# A helical minibinder against the loops of a Bacilli PAS domain protein

A site built mostly from loops asks a binder to cover nonpolar proline and tyrosine rings while accommodating the exposed backbone and acidic side chains beside them. That is the problem posed by this PAS domain-containing protein from Bacilli, which a 79-residue minibinder meets with two helices. All structures here are computed, as is every judgment that an edit strengthens, weakens or maintains binding; nothing is measured.

Target sequence: MNEKERYQMLCLVEQSYKHWTEEQLPTPLLEKKDRLRWLDEQSPYGLLVQNTNAEPFFIYANKQAQNIFGYNLEEFLSIPSRKSAPPQKQKDRNLMLENVAMNGISTNYYGTRIDKQGKLFEIEKGIIWKLINESGALIGTAALIYISKV

Starting binder: MKELKKKFQLLQDVMVDEWVAYIKKNPNLTKSQQAKVFRFAYQYLRKAFKESGGKLTAEDVKEIMKSLFESKEVKKLVQ

Computed backbone of the complex, before any changes:
């Protein structure tokens, strides 16, 4: 996934977030290109995107999401998104995703997740929203995440 | 509703700027520690804005964040 493709994805992430929340993602005051770079490389929160496949795959992860889960971008793009949760928690995760599919956004995205090494960790107060393009077509689902345990 | 959202956006920008200044002053923090402080500051701002009835000023947020970054809670996050 090259820089142009990552920044195109992040534009969609920003625009859809504003559509559902009427707020902007928390960033420093920056011009668009520098803001997209900051979201991609410097953001203290994880940003993830999954596609609309019947078995969704990740199609974007910023550097912080890569650090949180221990996957680099290429590894992220090769796994189904369900693999981010332990087997016993995947049903709960799917119920949250179904709620977002119906409502467009959830501002209380939480649960147990699993990193590349198999270590469990908690997220809380995450945000998950539909990604829509300029024509209103569903492109995928974005998540903003934090680790709950410091 | 839109007026409160616009006001919150201004205060959010102030909080992020104060966090940027904080991490510059503390170059020994790991990325994980920086992120924990950011999450704490952001959640604190949202709670304070709600409890104030949307009446916080940019100057209020600057003072709140400076005090918060020196607090016991933040010091525990960066231990």
């Amino acid at each position: 996934m090259n820089e142009k493709e990552r920044y195109q994805m992040l534009c969609l992430v920003e625009q859809s977030y504003k559509h559902w929340t009427e707020e902007q993602l928390p960033t420093p005051l920056l011009e668009k290109k520098d803001r997209l770079r900051w979201l991609d490389e410097q953001s203290p929160y994880g940003l993830l995107v999954q596609n609309t496949n019947a078995e969704p795959f990740f199609i974007y992860a910023n550097k912080q999401a890569q650090n949180i889960f221990g996957y680099n971008l290429e590894e992220f793009l090769s796994i189904p998104s369900r693999k981010s949760a332990p087997p016993q928690k995947q049903k709960d995760r799917n119920l949250m995703l179904e709620n977002v599919a119906m409502n467009g956004i959830s501002t209380n995205y939480y649960g147990t997740r699993i990193d590349k090494q198999g270590k469990l960790f908690e997220i809380e107060k995450g945000i998950i929203w539909k990604l829509i393009n300029e024509s209103g077509a569903l492109i995928g689902t974005a998540a903003l995440i934090y680790i709950s345990k410091v | 509703m839109k007026e409160l959202k616009k006001k919150f956006q201004l205060l959010q920008d102030v909080m992020v700027d104060e966090w940027v200044a904080y991490i510059k002053k503390n170059p020994n923090l790991t990325k994980s520690q920086q992120a924990k402080v950011f999450r704490f500051a952001y959640q604190y701002l949202r709670k304070a804005f709600k409890e104030s009835g949307g009446k916080l000023t940019a100057e209020d947020v600057k003072e709140i964040m400076k005090s918060l970054f020196e607090s016991k809670e933040v010091k525990k996050l960066v231990q």

Each variant is built on the current lead, the best design up to that point, and compared with it. All edits are in the binder.

## The Pro26 loop and nearby target surface

V16L lengthens binder Val16, which rests against target Pro26, Thr27 and Pro28 from helix 1. Computed binding drops sharply, and the starting design remains the current lead. The variant has no reliable modelled placement. Leucine may reach too far for a spot where helix and loop already meet closely.

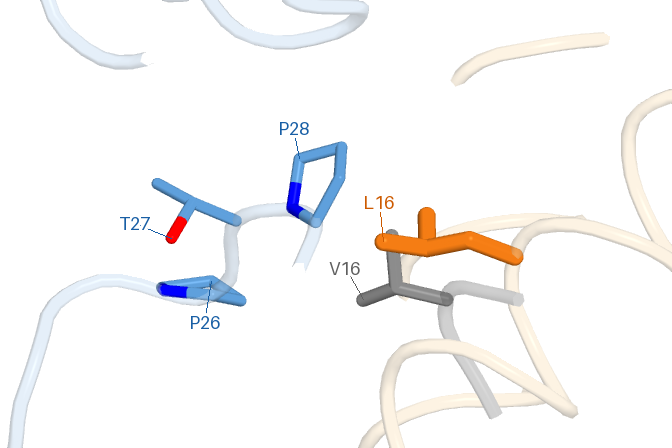
V16L beside target Pro26, Thr27 and Pro28, with the old side chain gray, the new one orange and target residues blue. In every panel, a dashed line is a polar contact in that particular model; the description keeps to bonds found in a majority of the models.

On helix 2, Y42W enlarges the ring of binder Tyr42, which lies against target Pro26. The variant ranks far lower and is set aside. Its binding geometry is uncertain, but the indole may be too bulky for the space by the proline.

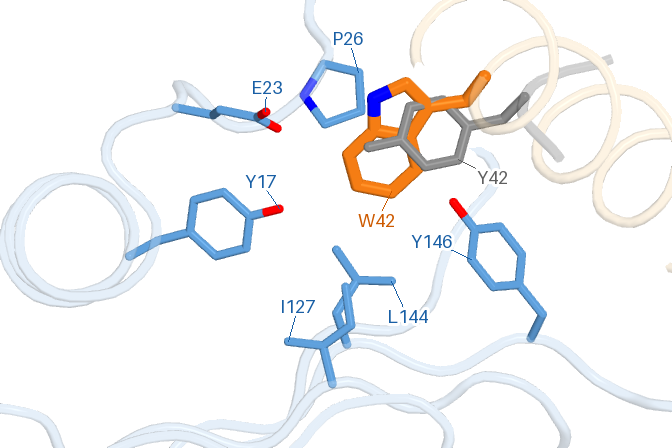
Y42W with nearby target residues, including Tyr17, Glu23, Pro26 and Tyr146.

R46N replaces binder Arg46, a helix 2 residue that forms a salt bridge with target Glu23. The edit is expected to hurt badly and is not kept. No dependable complex emerges, plausibly because asparagine has neither the charge nor the reach to maintain that pairing.

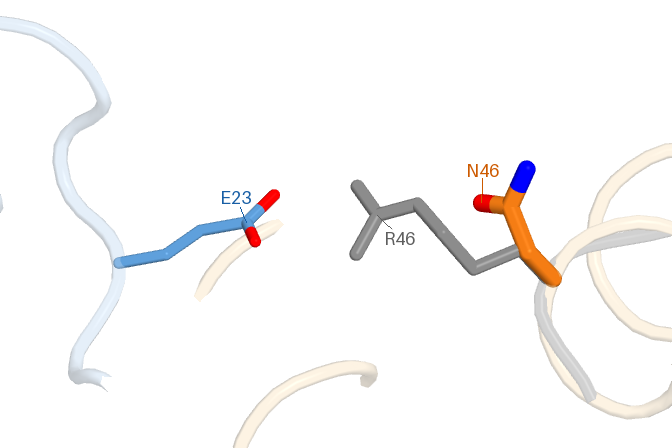
R46N laid onto the earlier design's pose, with target Glu23.

W19Y changes the aromatic side chain at binder Trp19, which covers target Pro44 from helix 1. Computed binding goes down steeply, so tryptophan stays. The model cannot place this variant with confidence. A smaller ring probably covers less of the proline.

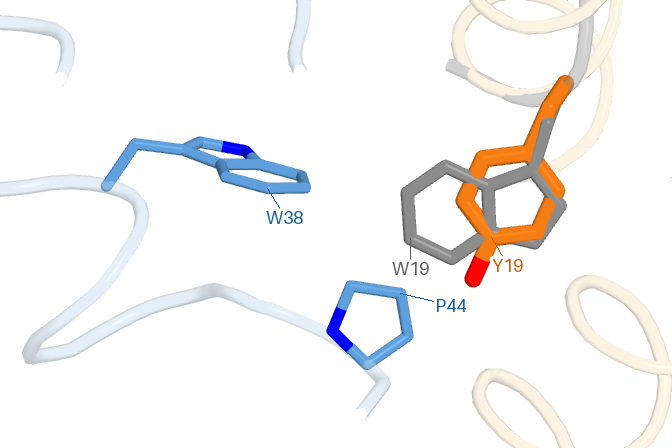
W19Y laid onto the earlier design's pose, with target Trp38 and Pro44.

R39P+Y42H alters helix 2, where binder Arg39 pairs with target Glu124 and leans on Tyr146, and binder Tyr42 meets target Pro26. The pair ranks far below the current lead and is dropped. There is no trustworthy pose to inspect. Proline removes the charge and could distort the helix, although this variant cannot separate the two edits.

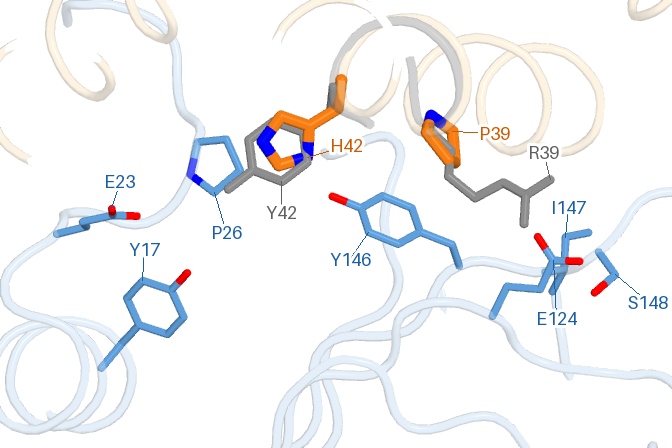
R39P+Y42H with target residues including Glu23, Pro26, Glu124 and Tyr146.

Q12I puts a branched hydrocarbon at binder Gln12, which hydrogen-bonds from helix 1 to the backbone of target Gln24 and touches Pro26. Computed binding goes down, and the starting design still leads. The bound arrangement is unresolved, but an isoleucine side chain cannot make that hydrogen bond, which is a likely cost.

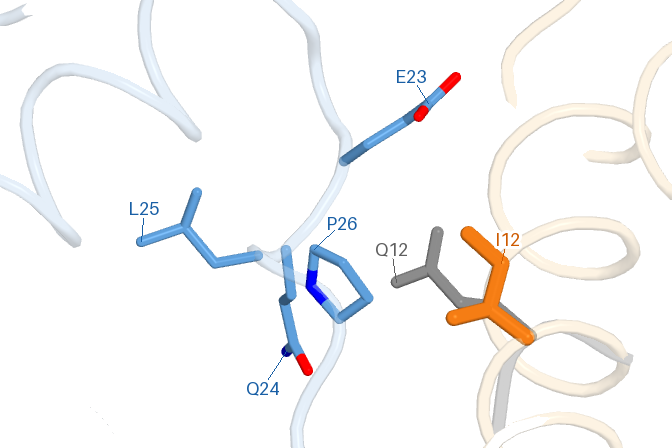
Q12I laid onto the earlier design's pose, with target Glu23 through Pro26.

## The rim near Ile147 and the Gln24 backbone

S32N changes binder Ser32, a helix 2 residue with no persistent target contact. The variant ranks higher and becomes the current lead. Binder Asn32 only grazes target Gln64 and Ile147. Its longer amide may fit the rim better, though such faint contacts do not fully explain the gain.

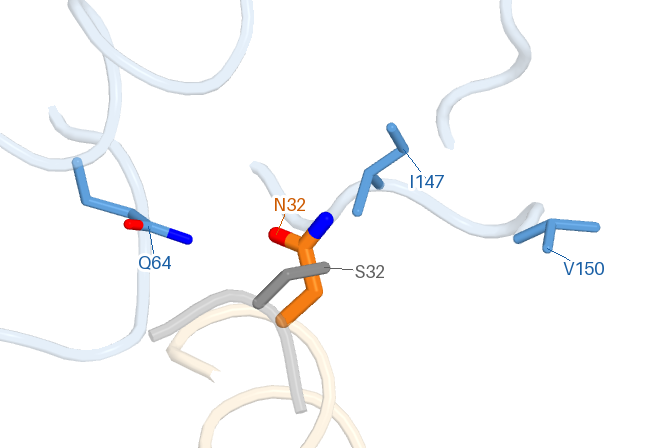
S32N with target Gln64, Ile147 and Val150.

Q12I is now made with Asn32 in place, again replacing the glutamine that bonds to the target Gln24 backbone and touches Pro26. It is expected to hurt and is not carried forward. Binder Ile12 still packs against target Pro26, but the hydrogen bond is gone. Binder Gln9 also loses its bond to target Gln24, and binder Val16 leaves target Pro26. Meanwhile, binder Lys5 switches its salt bridge from target Glu23 to Glu22, and binder Asp13 gains a bond to the target Leu29 backbone. These shifts suggest that the glutamine keeps helix 1 aligned along the loop.

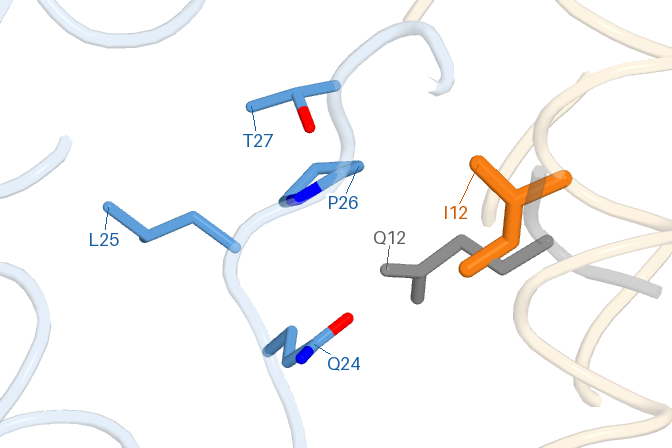
Q12I with target Gln24, Leu25, Pro26 and Thr27.

## The central rings and their charged border

F38I+R46K edits binder Phe38, which sits among target Pro26, Pro44, Tyr45 and Tyr146, along with binder Arg46, a partner of target Glu23. A large fall in computed binding rules out the pair. No convincing placement is found. Isoleucine may cover the target rings poorly, and lysine keeps the charge without arginine's broad hydrogen-bonding group; either or both could be responsible.

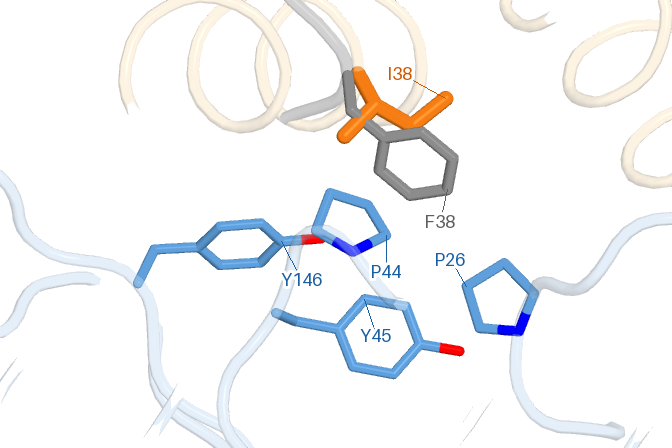
F38I laid onto the earlier design's pose, with target Pro26, Pro44, Tyr45 and Tyr146.

E3K+V16T reverses the charge of binder Glu3, which has no stable target partner, and adds a hydroxyl at binder Val16, against target Pro26, Thr27 and Pro28. The variant ranks far lower, and neither edit is kept. Without a reliable structure, the cost cannot be assigned to the charge reversal or to the polar group at a packing position.

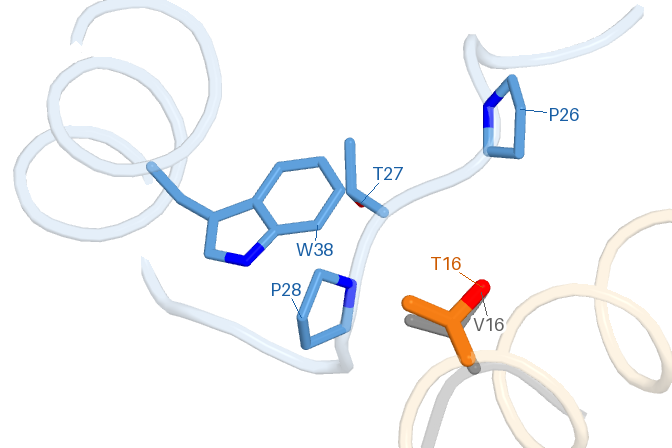
V16T with target Pro26, Thr27, Pro28 and Trp38.

Y42H+Q43E changes neighbours on helix 2: binder Tyr42 rests on target Pro26, while binder Gln43 just brushes target Lys125. Computed binding rises greatly, and both edits join Asn32 in the current lead. Binder His42 keeps the proline contact, and Glu43 still only skims the target lysine. On helix 1, binder Asp17 gains a hydrogen bond to the target Leu29 backbone. The smaller ring may let the binder settle differently, and glutamate may attract the lysine, but this variant alone credits neither.

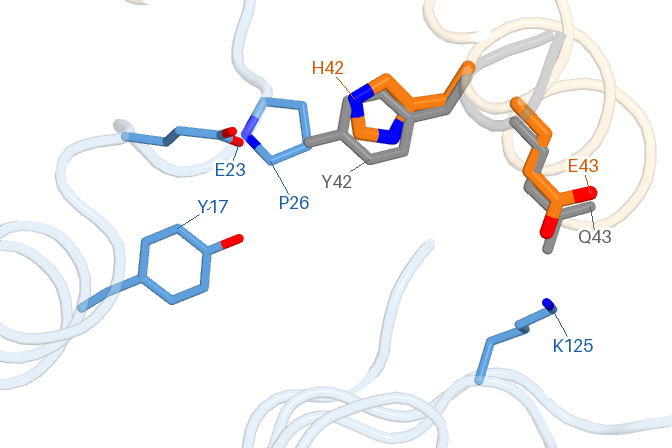
Y42H+Q43E with target Tyr17, Glu23, Pro26 and Lys125.

## Helix 1 along the target loop

Q9N shortens binder Gln9, which packs against target Gln24 and bonds to its backbone. This edit is expected to help and enters the current lead. Binder Asn9 preserves both interactions and adds packing against target Glu23, as do binder Lys5 and Phe8. The shorter amide may draw helix 1 closer to the loop. Binder Arg39 also comes near target Lys125, a potentially unfavorable meeting of positive charges.

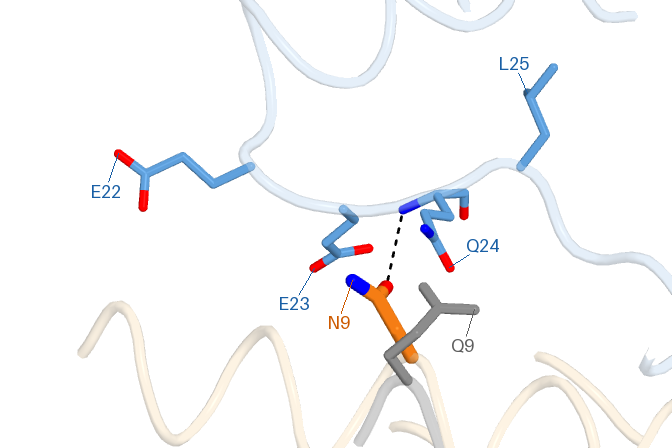
Q9N with target Glu22, Glu23, Gln24 and Leu25.

V20A trims binder Val20, which makes only glancing contact with target Pro28 and Trp38. The variant ranks lower, so valine stays. Binder Ala20 has no lasting target contact, and binder Arg39 is no longer close to target Lys125. Even light nonpolar coverage at this edge appears useful.

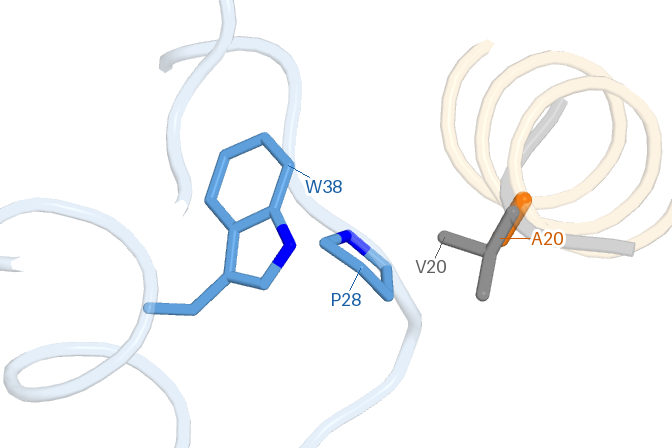
V20A with target Pro28 and Trp38.

V16T is next made alone, with binder Val16 now touching target Pro26, Thr27, Pro28 and Trp38. Computed binding is essentially unchanged, and the current lead keeps valine. Binder Thr16 retains these contacts except the one with Pro26. Threonine resembles valine in size and branching, as leucine does not, so shape may matter more here than strict hydrophobicity. This does not prove that E3K caused the earlier loss, because the surrounding design has since changed.

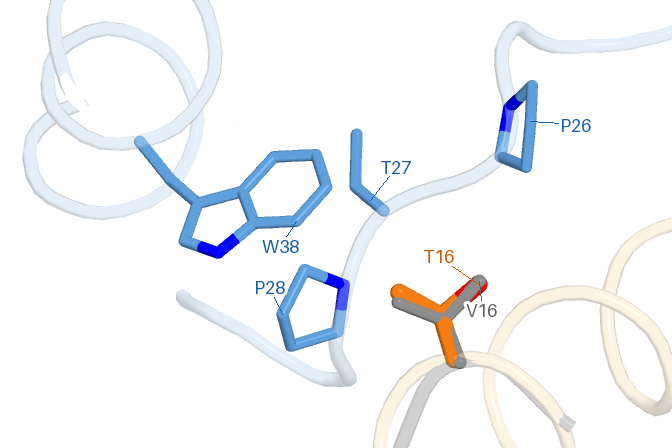
V16T beside target Pro26, Thr27, Pro28 and Trp38.

## Helix 2 against Val150 and Pro26

K36V replaces binder Lys36, which lies against target Val150 and hydrogen-bonds to its backbone. The variant ranks about level with the current lead and is not adopted. Binder Val36 keeps the packing without the bond, binder Asn32 and Gln33 now also touch target Val150, and binder Arg39 loses its close approach to target Lys125. These changes may offset the missing bond.

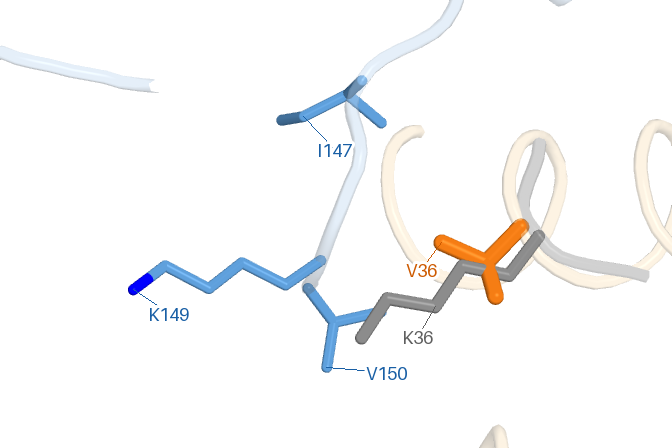
K36V with target Ile147, Lys149 and Val150.

H42Y restores tyrosine at binder His42, against target Pro26. Computed binding falls heavily, so histidine stays. The variant has no well-defined pose. This reversal isolates position 42 and, together with Y42W, suggests that a compact ring fits best. Earlier tyrosine-containing leads do have defined poses, so the penalty may depend on Glu43 or Asn9. The result also makes proline the likelier cause of the loss in R39P+Y42H.

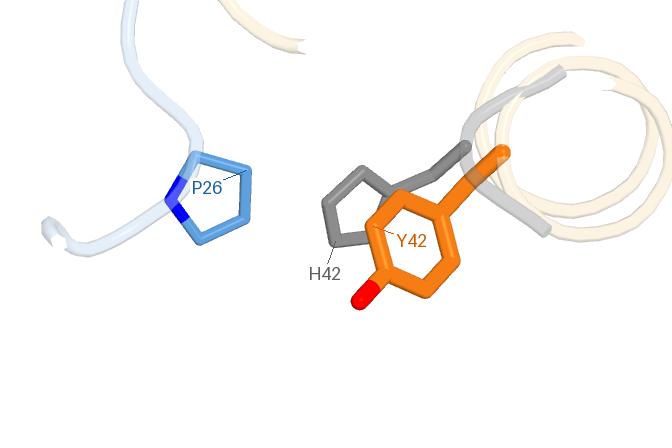
H42Y with target Pro26.

## The whole interface

The best design overall is Q9N+S32N+Y42H+Q43E. It ranks far above the starting binder, and its interface is predicted with confidence.

Final binder: MKELKKKFNLLQDVMVDEWVAYIKKNPNLTKNQQAKVFRFAHEYLRKAFKESGGKLTAEDVKEIMKSLFESKEVKKLVQ

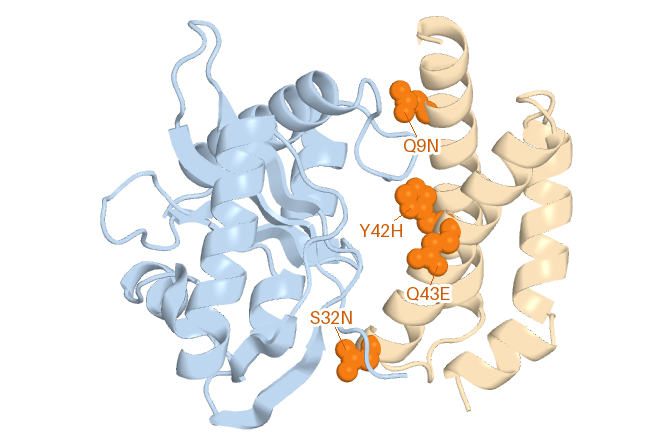
The final complex, with the target pale blue, the binder pale orange and the side chains changed by Q9N+S32N+Y42H+Q43E as orange spheres.

At the centre, the predictions favor side chains closely sized to the target's prolines. Binder Trp19 covers target Pro44, and binder Phe38, never edited alone, spans target Pro26, Pro44, Tyr45 and Tyr146. Along the target's Pro26 loop, the preference is for histidine at binder position 42 and a small branched residue, valine or threonine, at 16, with binder Val20 covering the edge.

Around that centre, they favor amides that can bond to the target Gln24 backbone: asparagine at binder position 9 and glutamine at 12. Positive side chains meet the acidic border, with binder Lys5 and Arg46 at target Glu23 and binder Arg39 at target Glu124. On the binder's rim, asparagine is preferred to serine at 32, position 36 accepts lysine or valine, and the separate value of Glu43 is unknown.

The predictions argue against extra bulk at binder positions 16 and 42, smaller side chains at 19 and 20, a hydrocarbon at 12, a short neutral residue at 46 and, more tentatively, proline within helix 2.